The starting design was an antibody Fv placed against a bacterial HPr-rel-A system PqqD family protein. Every structure and every effect on binding described here was computed, and none was measured.

Target: MTTRIKDLAVSDNGFVFDPYSGSSFTTNAVGLHIIRRLQANASRSAILQSLDERFEGLTETLDRDLDDFLLVLRQQKLVDPDFRL

Starting design: VH: QITLKESGPTLVKPTQTLTLTCTVSGFSLTSFGVNWIRQPPGKALEWLGVIWQDGSKDYNAAFMSRLTITKDNSKNQVVLTMNNMDPVDTATYYCARGLHPLVYRGLAYWGQGTLVTVSS VL: DIQMTQSPSSLSASVGDRVTITCKASQDIFKQLAWYQQKPGKAPKLLIYDASTRHTGVPDRFSGSGYGTDFTFTISSLQPEDIATYFCQQLFGFPFTFGQGTKLEIK

Structure prediction before any mutation:
């Protein structure tokens, strides 16, 4: 697995930049939390738990929001197409 | 089919509070944020703010002191409240949804807009 | 706030012409830019996002380019139905500011 997650430049404002490809995107607070947890090698369950603790109102959508963000990473080629967390 | 529709009063007197409702269909408010944008006649669009799926909000600082965005997920409604209206606030008000739930890429789905006139 | 300055403010062109509109950001916004078309009395329609990606259903004659502060929107062969006002919007940071618009008319 070639993962460039740890090499991403991430700002507190939610801007994400890949210095190798030049790809970028801007994400909201939920996406920023996810990318930082991924950079710290958090497991899926740890990410879901931290999302549930930090963001009120997400409980029923946590799995979907994580999967939606992972799809962005696949579309940006920052993880393999079949990457699973 | 994704739709958004603004409703509320079309005439407001100076100093009164404006309340507009955006009713959405074809997507869940637990899945996507909803933005409010306005356009004064003949002028540029102004982004007012967004309420996200988790209920968190981001506001344009220029309006933050008098602007509140709330929602009711079960009714598919997002509500804009703007206090202390002034004739310069006369504009067409839009609600809009982005392309992606987490990433800012552009406003792909817009309501038709509602013209709000502020005058004596 | 990030200011978005469009040029020109208005433009007249003939059917078949190549039309170019520019948008300058007051700071580096990378590729975080969208282009919209707005016809009179209607809501804006998203044409391009991420500076150069066409939204679904948008004809190939519409294109965008740019990175950083200078962005260009092009209609390769103007059609009568392209009469509208065109806006850029930055999506790098709040508030998500719009350019003042470019009104496009047919000669």

Residues are numbered sequentially along each chain, not by an antibody scheme. Heavy-chain CDR3 lay across the middle of the site, its backbone hydrogen-bonded to target Thr26, Thr27 and Asn28, and its side chains reaching the helix that carries target Asp68, Phe69 and Val72. Heavy-chain CDR1 and CDR2 met target Asn28, Leu58 and Arg64, while the light chain covered the target strands bearing Phe15, Phe17 and Phe25. This was the first working design, to be replaced whenever a variant scored above it.

## Step 1: heavy-chain 100

Changing heavy-chain histidine 100 to arginine gave a variant that scored far below the working design. The histidine had rested against target Val72, whereas the arginine variant could not be placed reliably. A long, charged side chain may fit poorly beside that hydrophobic helix residue. Histidine stayed.

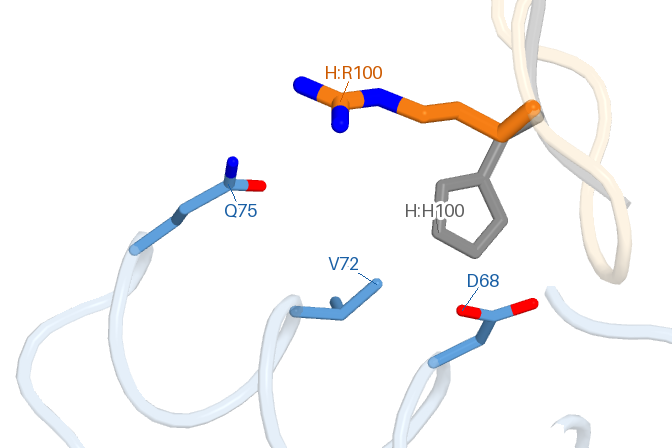
Heavy-chain histidine 100 to arginine, overlaid on the earlier pose, with the old side chain gray, the new one orange and target Asp68, Val72 and Gln75 blue. Here and below, any dashes link polar atoms that lie close in one sampled model; the text counts only contacts that most of the models share.

## Step 2: heavy-chain 102, light-chain 30

Heavy-chain leucine 102 to phenylalanine, with light-chain phenylalanine 30 to tyrosine, scored about level with the working design, and neither was kept. The ring at 102 retained leucine's contacts and added packing against target Asn28, Gly31, Ile34 and Asp65. Light-chain Tyr30 still covered target Phe15 and Phe17. Elsewhere, heavy-chain Gln53 gained a hydrogen bond to target Asn28 while heavy-chain Ser31 lost its bond to target Arg64, so gains and losses may have cancelled.

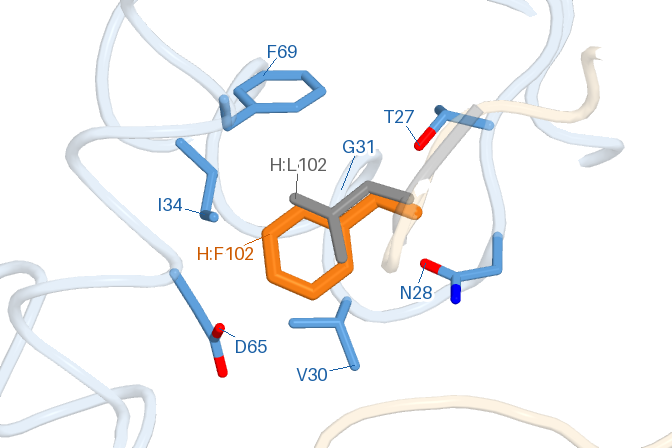
Heavy-chain leucine 102 to phenylalanine among target Val30, Gly31, Ile34, Asp65 and Phe69.

## Step 3: heavy-chain 58 and 104, light-chain 30

Heavy-chain aspartate 58 to threonine, heavy-chain tyrosine 104 to phenylalanine and light-chain phenylalanine 30 to tyrosine together scored below the working design and were dropped. The aspartate had made no lasting contact, but heavy-chain Tyr104 had lain along target Thr26 to Asn28, and light-chain Phe30 on target Phe15 and Phe17. The variant's placement was uncertain, so its contacts could not explain the loss.

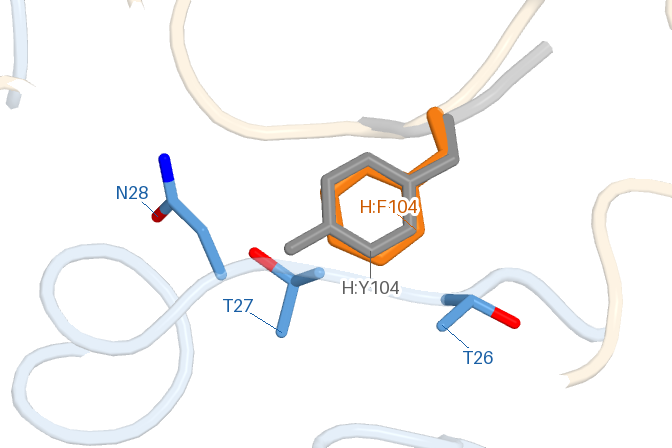
Heavy-chain tyrosine 104 to phenylalanine beside target Thr26, Thr27 and Asn28.

## Step 4: light-chain 32

On its own, light-chain glutamine 32 to tyrosine scored far below the working design. Glutamine had fitted against target Phe15 and Phe25 while hydrogen-bonding to target Ser24. No dependable pose emerged with tyrosine, perhaps because a rigid ring cannot follow the path of the slimmer, flexible amide. Glutamine was retained.

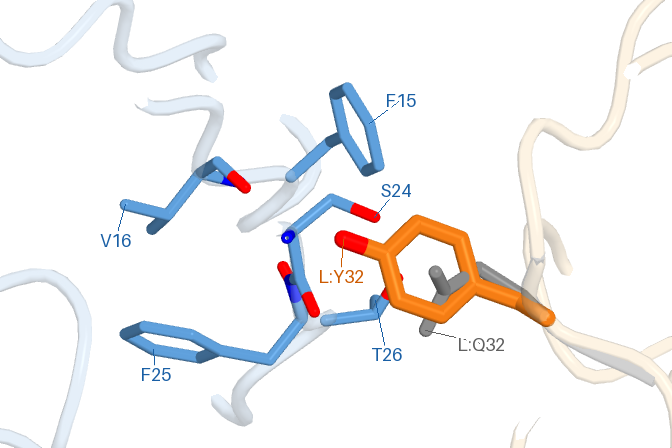
Light-chain glutamine 32 to tyrosine, overlaid on the earlier pose, near target Phe15, Ser24 and Phe25.

## Step 5: heavy-chain 31 and 101, light-chain 31

Heavy-chain serine 31 to tyrosine, heavy-chain proline 101 to lysine and light-chain lysine 31 to glutamine together scored far above the working design, and all were carried forward.

Proline had simply leaned on target Asp68; lysine formed a salt bridge with it and kept the backbone bond to target Asn28. The light-chain lysine had only grazed target Ser24 and Gln76, whereas glutamine hydrogen-bonded to both the side chain and backbone of that serine. Heavy-chain Tyr31 traded a bond to target Arg64 for packing on target Thr61, and light-chain Gln32 gained a bond to target Thr26. Better charge pairing and hydrogen bonding plausibly account for the gain, though no substitution can be credited alone.

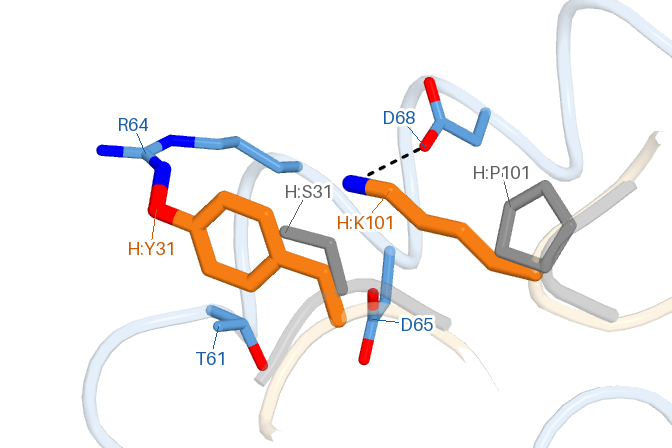
Heavy-chain proline 101 to lysine and serine 31 to tyrosine, facing target Thr61, Arg64, Asp65 and Asp68.

## Step 6: heavy-chain 104

With heavy-chain tyrosine 104 changed to phenylalanine, the variant scored about the same as the new working design. Either ring lay along target Thr26, Thr27 and Asn28, with the backbone bond to Thr26 intact. The hydroxyl apparently contributed little, and tyrosine remained.

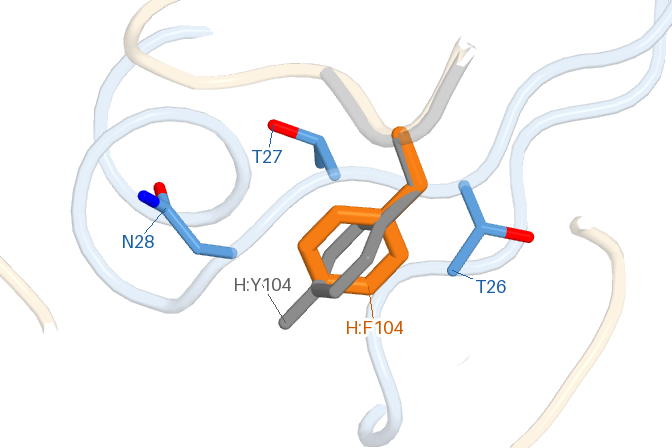
Heavy-chain tyrosine 104 to phenylalanine along target Thr26 to Asn28.

## Step 7: heavy-chain 100

Heavy-chain histidine 100 to arginine, now next to Lys101 of the same loop, scored far below the working design and was discarded. Histidine had packed against target Asp68 and Val72, but arginine only brushed target Gln75 and made no salt bridge with the nearby aspartate. Taken with step 1, this suggests that the compact ring fitted the helix surface better than a long cation.

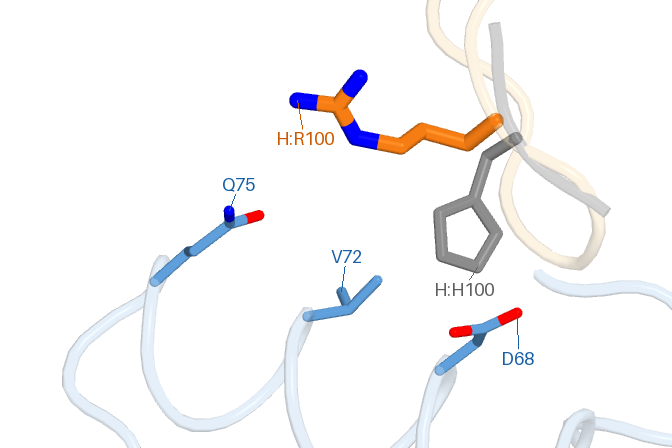
Heavy-chain histidine 100 to arginine near target Asp68, Val72 and Gln75.

## Step 8: heavy-chain 102, light-chain 32

Pairing heavy-chain leucine 102 to threonine with light-chain glutamine 32 to tyrosine put the score far below that of the working design, which stood. The variant had no reliable placement. Threonine, shorter and more polar, would probably cover less of target Val30 and Phe69. However, the tyrosine had been very costly alone in step 4, so the threonine's share is unknown.

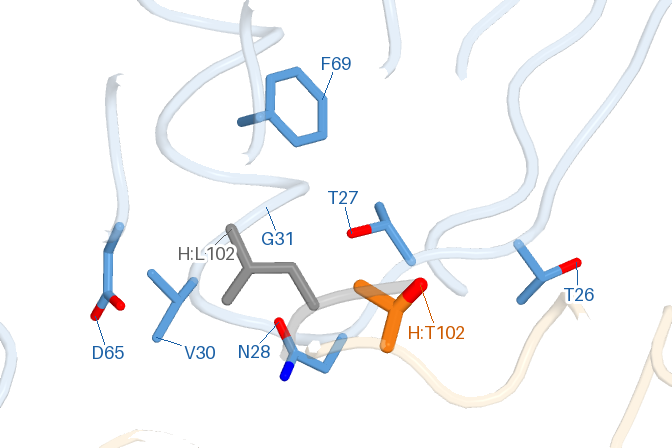
Heavy-chain leucine 102 to threonine, overlaid on the earlier pose, near target Asn28, Val30 and Phe69.

## Step 9: heavy-chain 52 and 100, light-chain 32

A variant combining heavy-chain tryptophan 52 to leucine, heavy-chain histidine 100 to tyrosine and light-chain glutamine 32 to valine scored far below the working design and was set aside. The tryptophan had touched target Asn28, the histidine target Asp68 and Val72, and the glutamine had hydrogen-bonded to target Ser24 and Thr26. A valine side chain cannot make such bonds, but without a trustworthy pose the cause remained open.

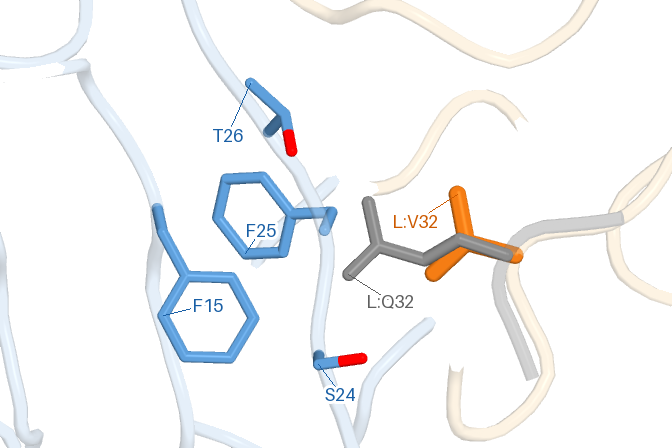
Light-chain glutamine 32 to valine beside target Phe15, Ser24, Phe25 and Thr26.

## Step 10: heavy-chain 102

Made alone, heavy-chain leucine 102 to phenylalanine scored above the working design and was adopted. The backbone bonds to target Thr27 and Asn28 held, as did packing on target Val30 and Phe69, and the ring extended to target Asp65 and Asp68. Filling more of this space between helices seems to have outweighed heavy-chain Val103 losing touch with target Val72. The level result in step 2 could reflect either its accompanying substitution or the earlier background.

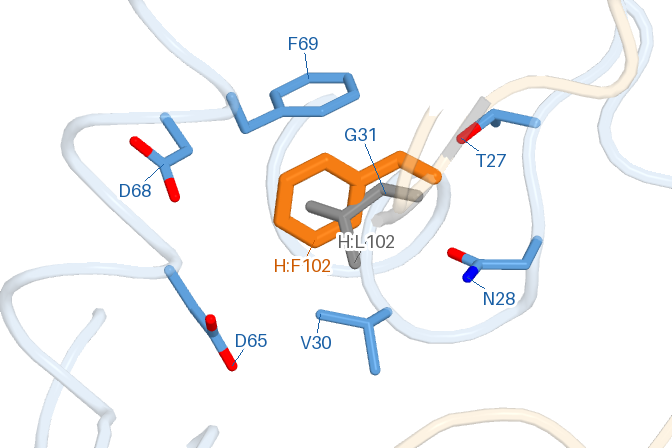
Heavy-chain leucine 102 to phenylalanine among target Asn28, Val30, Asp65, Asp68 and Phe69.

## Step 11: heavy-chain 104, light-chain 30

Heavy-chain tyrosine 104 to glycine, with light-chain phenylalanine 30 to tyrosine, scored far below the working design, and neither was kept. Glycine preserved the backbone bond to target Thr26 but lost the packing on Thr26 and Thr27, while light-chain position 30 kept its partners. The missing ring, perhaps with a looser loop, is the likelier cause, though it was not isolated.

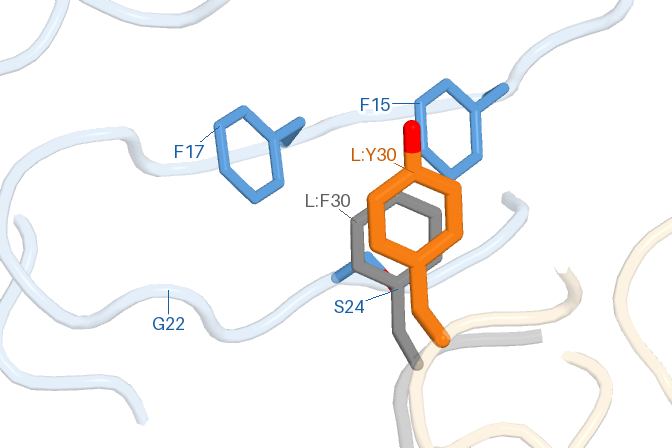
Light-chain phenylalanine 30 to tyrosine near target Phe15, Phe17, Gly22 and Ser24.

## Step 12: heavy-chain 31 and 52

Returning heavy-chain tyrosine 31 to serine while changing heavy-chain tryptophan 52 to glutamate scored above the working design, and both went forward. The tyrosine had contacted target Thr61 and Arg64; serine now hydrogen-bonded to target Thr61 and Asp65. Glutamate kept tryptophan's packing on target Asn28 and added a hydrogen bond, a natural pairing of carboxylate and amide.

Heavy-chain Phe102 also gained target Gly31 and Ile34 while leaving Asp68, and heavy-chain Lys101 lost its backbone bond to target Asn28. The new polar contacts may explain the gain, but the substitutions were not tested separately.

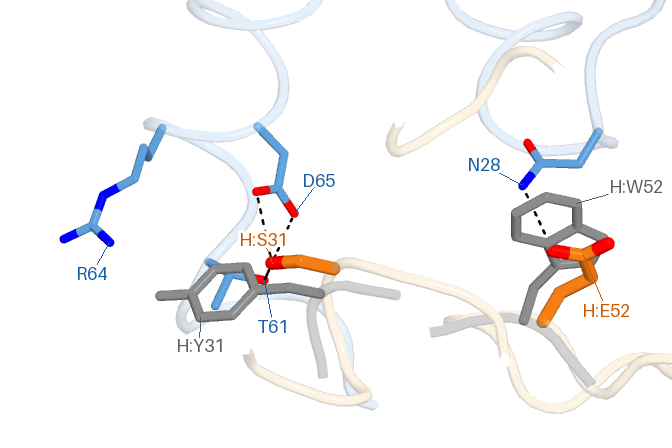
Heavy-chain tyrosine 31 to serine and tryptophan 52 to glutamate, with target Asn28, Thr61, Arg64 and Asp65.

## Step 13: heavy-chain 102 and 104

Heavy-chain phenylalanine 102 to leucine plus heavy-chain tyrosine 104 to asparagine scored far below the working design and went no further. Leucine no longer reached target Ile34 or Asp65, and asparagine touched only target Thr26, leaving Thr27 and Asn28. Both positions kept their backbone bonds, which points to lost side-chain packing as a probable cause.

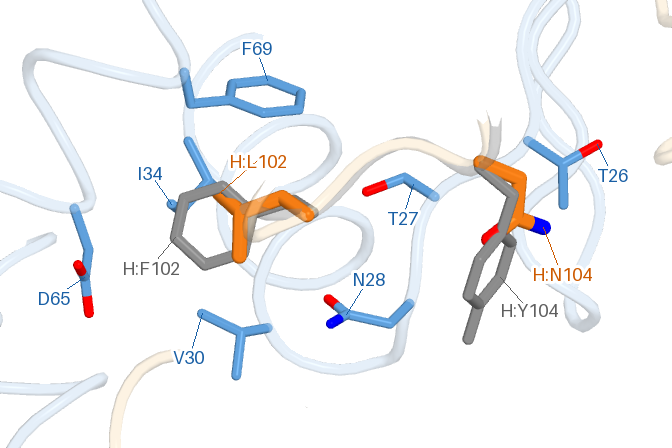
Heavy-chain phenylalanine 102 to leucine and tyrosine 104 to asparagine, with target Thr26, Asn28, Ile34 and Phe69.

## Step 14: heavy-chain 104 and 105, light-chain 92

This step joined heavy-chain tyrosine 104 to tryptophan, heavy-chain arginine 105 to asparagine and light-chain phenylalanine 92 to methionine. It scored far below the working design and was not kept. Tryptophan, despite its size, missed target Asn28, and the shorter asparagine lost arginine's hydrogen bond to target Gln76. Methionine preserved the contacts with target Phe15 and Thr26, making the heavy-chain substitutions the stronger suspects.

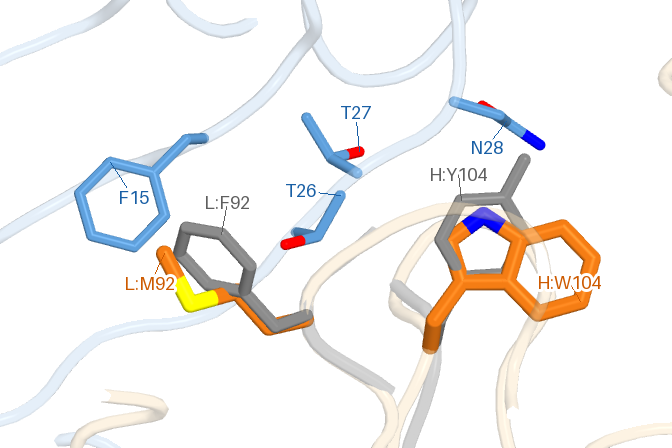
Heavy-chain tyrosine 104 to tryptophan and light-chain phenylalanine 92 to methionine, with target Phe15 and Thr26 to Asn28.

## Step 15: heavy-chain 104

In this later background, heavy-chain tyrosine 104 to phenylalanine scored on a par with the working design, so tyrosine stayed. Its contacts with target Thr26, Thr27 and Asn28 were unchanged. As in step 6, the six-membered ring appeared to be the useful part.

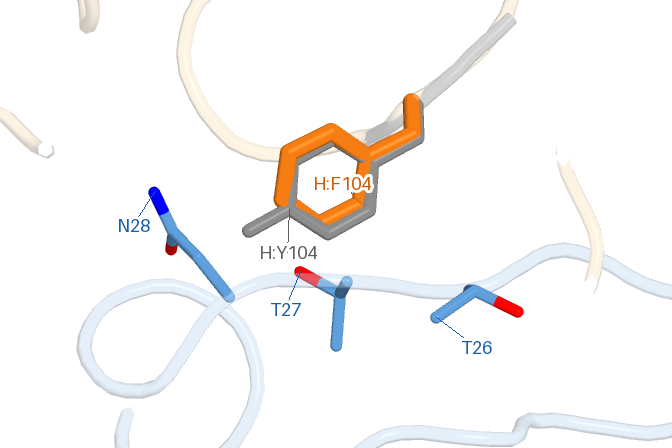
Heavy-chain tyrosine 104 to phenylalanine against target Thr26, Thr27 and Asn28.

## Step 16: light-chain 92

Light-chain phenylalanine 92 to methionine, by itself, left the score essentially unchanged and was not adopted. Methionine covered target Phe15 and kept the backbone bond to target Thr26, although light-chain Gln31 lost a bond to target Ser24. A flexible hydrophobic side chain seemed sufficient here, further implicating the heavy-chain substitutions in step 14.

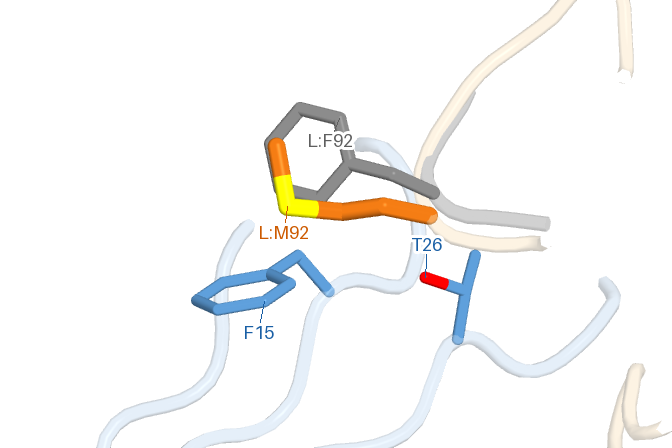
Light-chain phenylalanine 92 to methionine beside target Phe15 and Thr26.

## Step 17: heavy-chain 30 and 105, light-chain 30

Together, heavy-chain threonine 30 to serine, heavy-chain arginine 105 to glutamine and light-chain phenylalanine 30 to threonine scored below the working design and were dropped. The heavy-chain positions lost their hydrogen bonds to target Thr61 and Gln76, respectively. Light-chain Thr30 gained a bond to target Ser24 but left target Phe15 and Phe17. Any of these losses could have contributed.

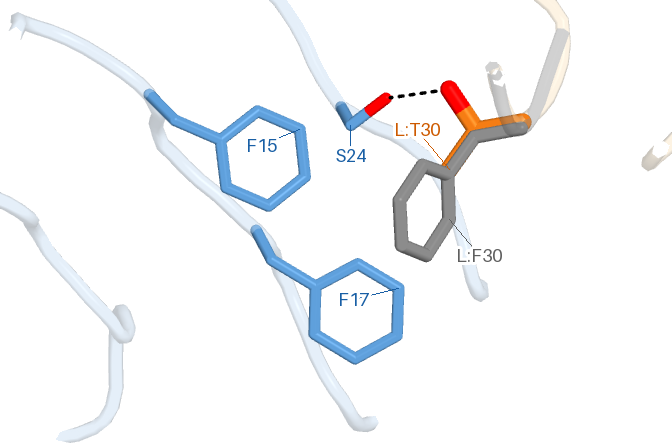
Light-chain phenylalanine 30 to threonine near target Phe15, Phe17 and Ser24.

## Step 18: heavy-chain 52 and 54

Heavy-chain glutamate 52 to leucine, with heavy-chain aspartate 54 to methionine, scored below the working design, which was retained. Leucine still touched target Asn28 but could not hydrogen-bond to it, and methionine met target Val30 and Phe55 just as aspartate had. Heavy-chain Ser31 also lost its bond to target Asp65, and heavy-chain Phe102 its contact with target Ile34. The hydrophobic pair seems to have given up polar interactions without finding new packing partners.

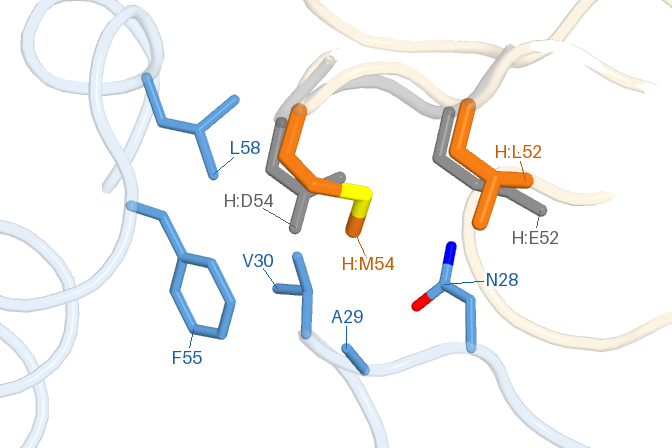
Heavy-chain glutamate 52 to leucine and aspartate 54 to methionine, with target Asn28, Val30 and Phe55.

## The final design

The best design came from step 12. It scored far above the start and had a confidently predicted interface. Its net substitutions were heavy-chain tryptophan 52 to glutamate, proline 101 to lysine and leucine 102 to phenylalanine, plus light-chain lysine 31 to glutamine.

Final design: VH: QITLKESGPTLVKPTQTLTLTCTVSGFSLTSFGVNWIRQPPGKALEWLGVIEQDGSKDYNAAFMSRLTITKDNSKNQVVLTMNNMDPVDTATYYCARGLHKFVYRGLAYWGQGTLVTVSS VL: DIQMTQSPSSLSASVGDRVTITCKASQDIFQQLAWYQQKPGKAPKLLIYDASTRHTGVPDRFSGSGYGTDFTFTISSLQPEDIATYFCQQLFGFPFTFGQGTKLEIK

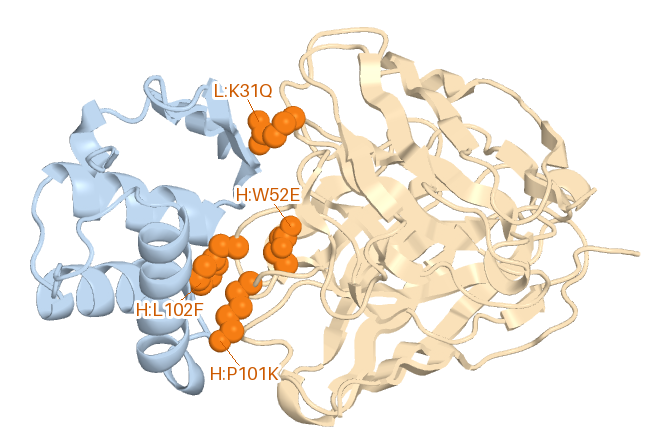
The whole final complex, with the target pale blue, the binder pale orange and side chains that differ from the start as orange spheres.

## What this target wants

The predictions favor a heavy-chain CDR3 whose backbone pairs with target Thr26 to Asn28, with phenylalanine at heavy-chain 102 filling the space by target Val30, Ile34 and Phe69. Heavy-chain 104 does equally well with tyrosine or phenylalanine. On the target's aromatic strands, the best model has phenylalanine at light-chain 30, while light-chain 92 accepts phenylalanine or methionine.

Around that core, the predictions favor matched polar partners: heavy-chain Lys101 for target Asp65 and Asp68, heavy-chain Glu52 for target Asn28, heavy-chain Thr30 and Ser31 for target Thr61, heavy-chain Arg105 for target Gln76, and light-chain Gln31 and Gln32 for target Ser24. Most of these preferences rest on combined substitutions and are less certain individually.

The clearest things to avoid, for predicted binding, are arginine in place of heavy-chain His100 and tyrosine in place of light-chain Gln32. Glycine, asparagine or tryptophan at heavy-chain 104, and hydrophobic replacements at heavy-chain 52 and 54, were also disfavored, though each was tested only alongside other changes.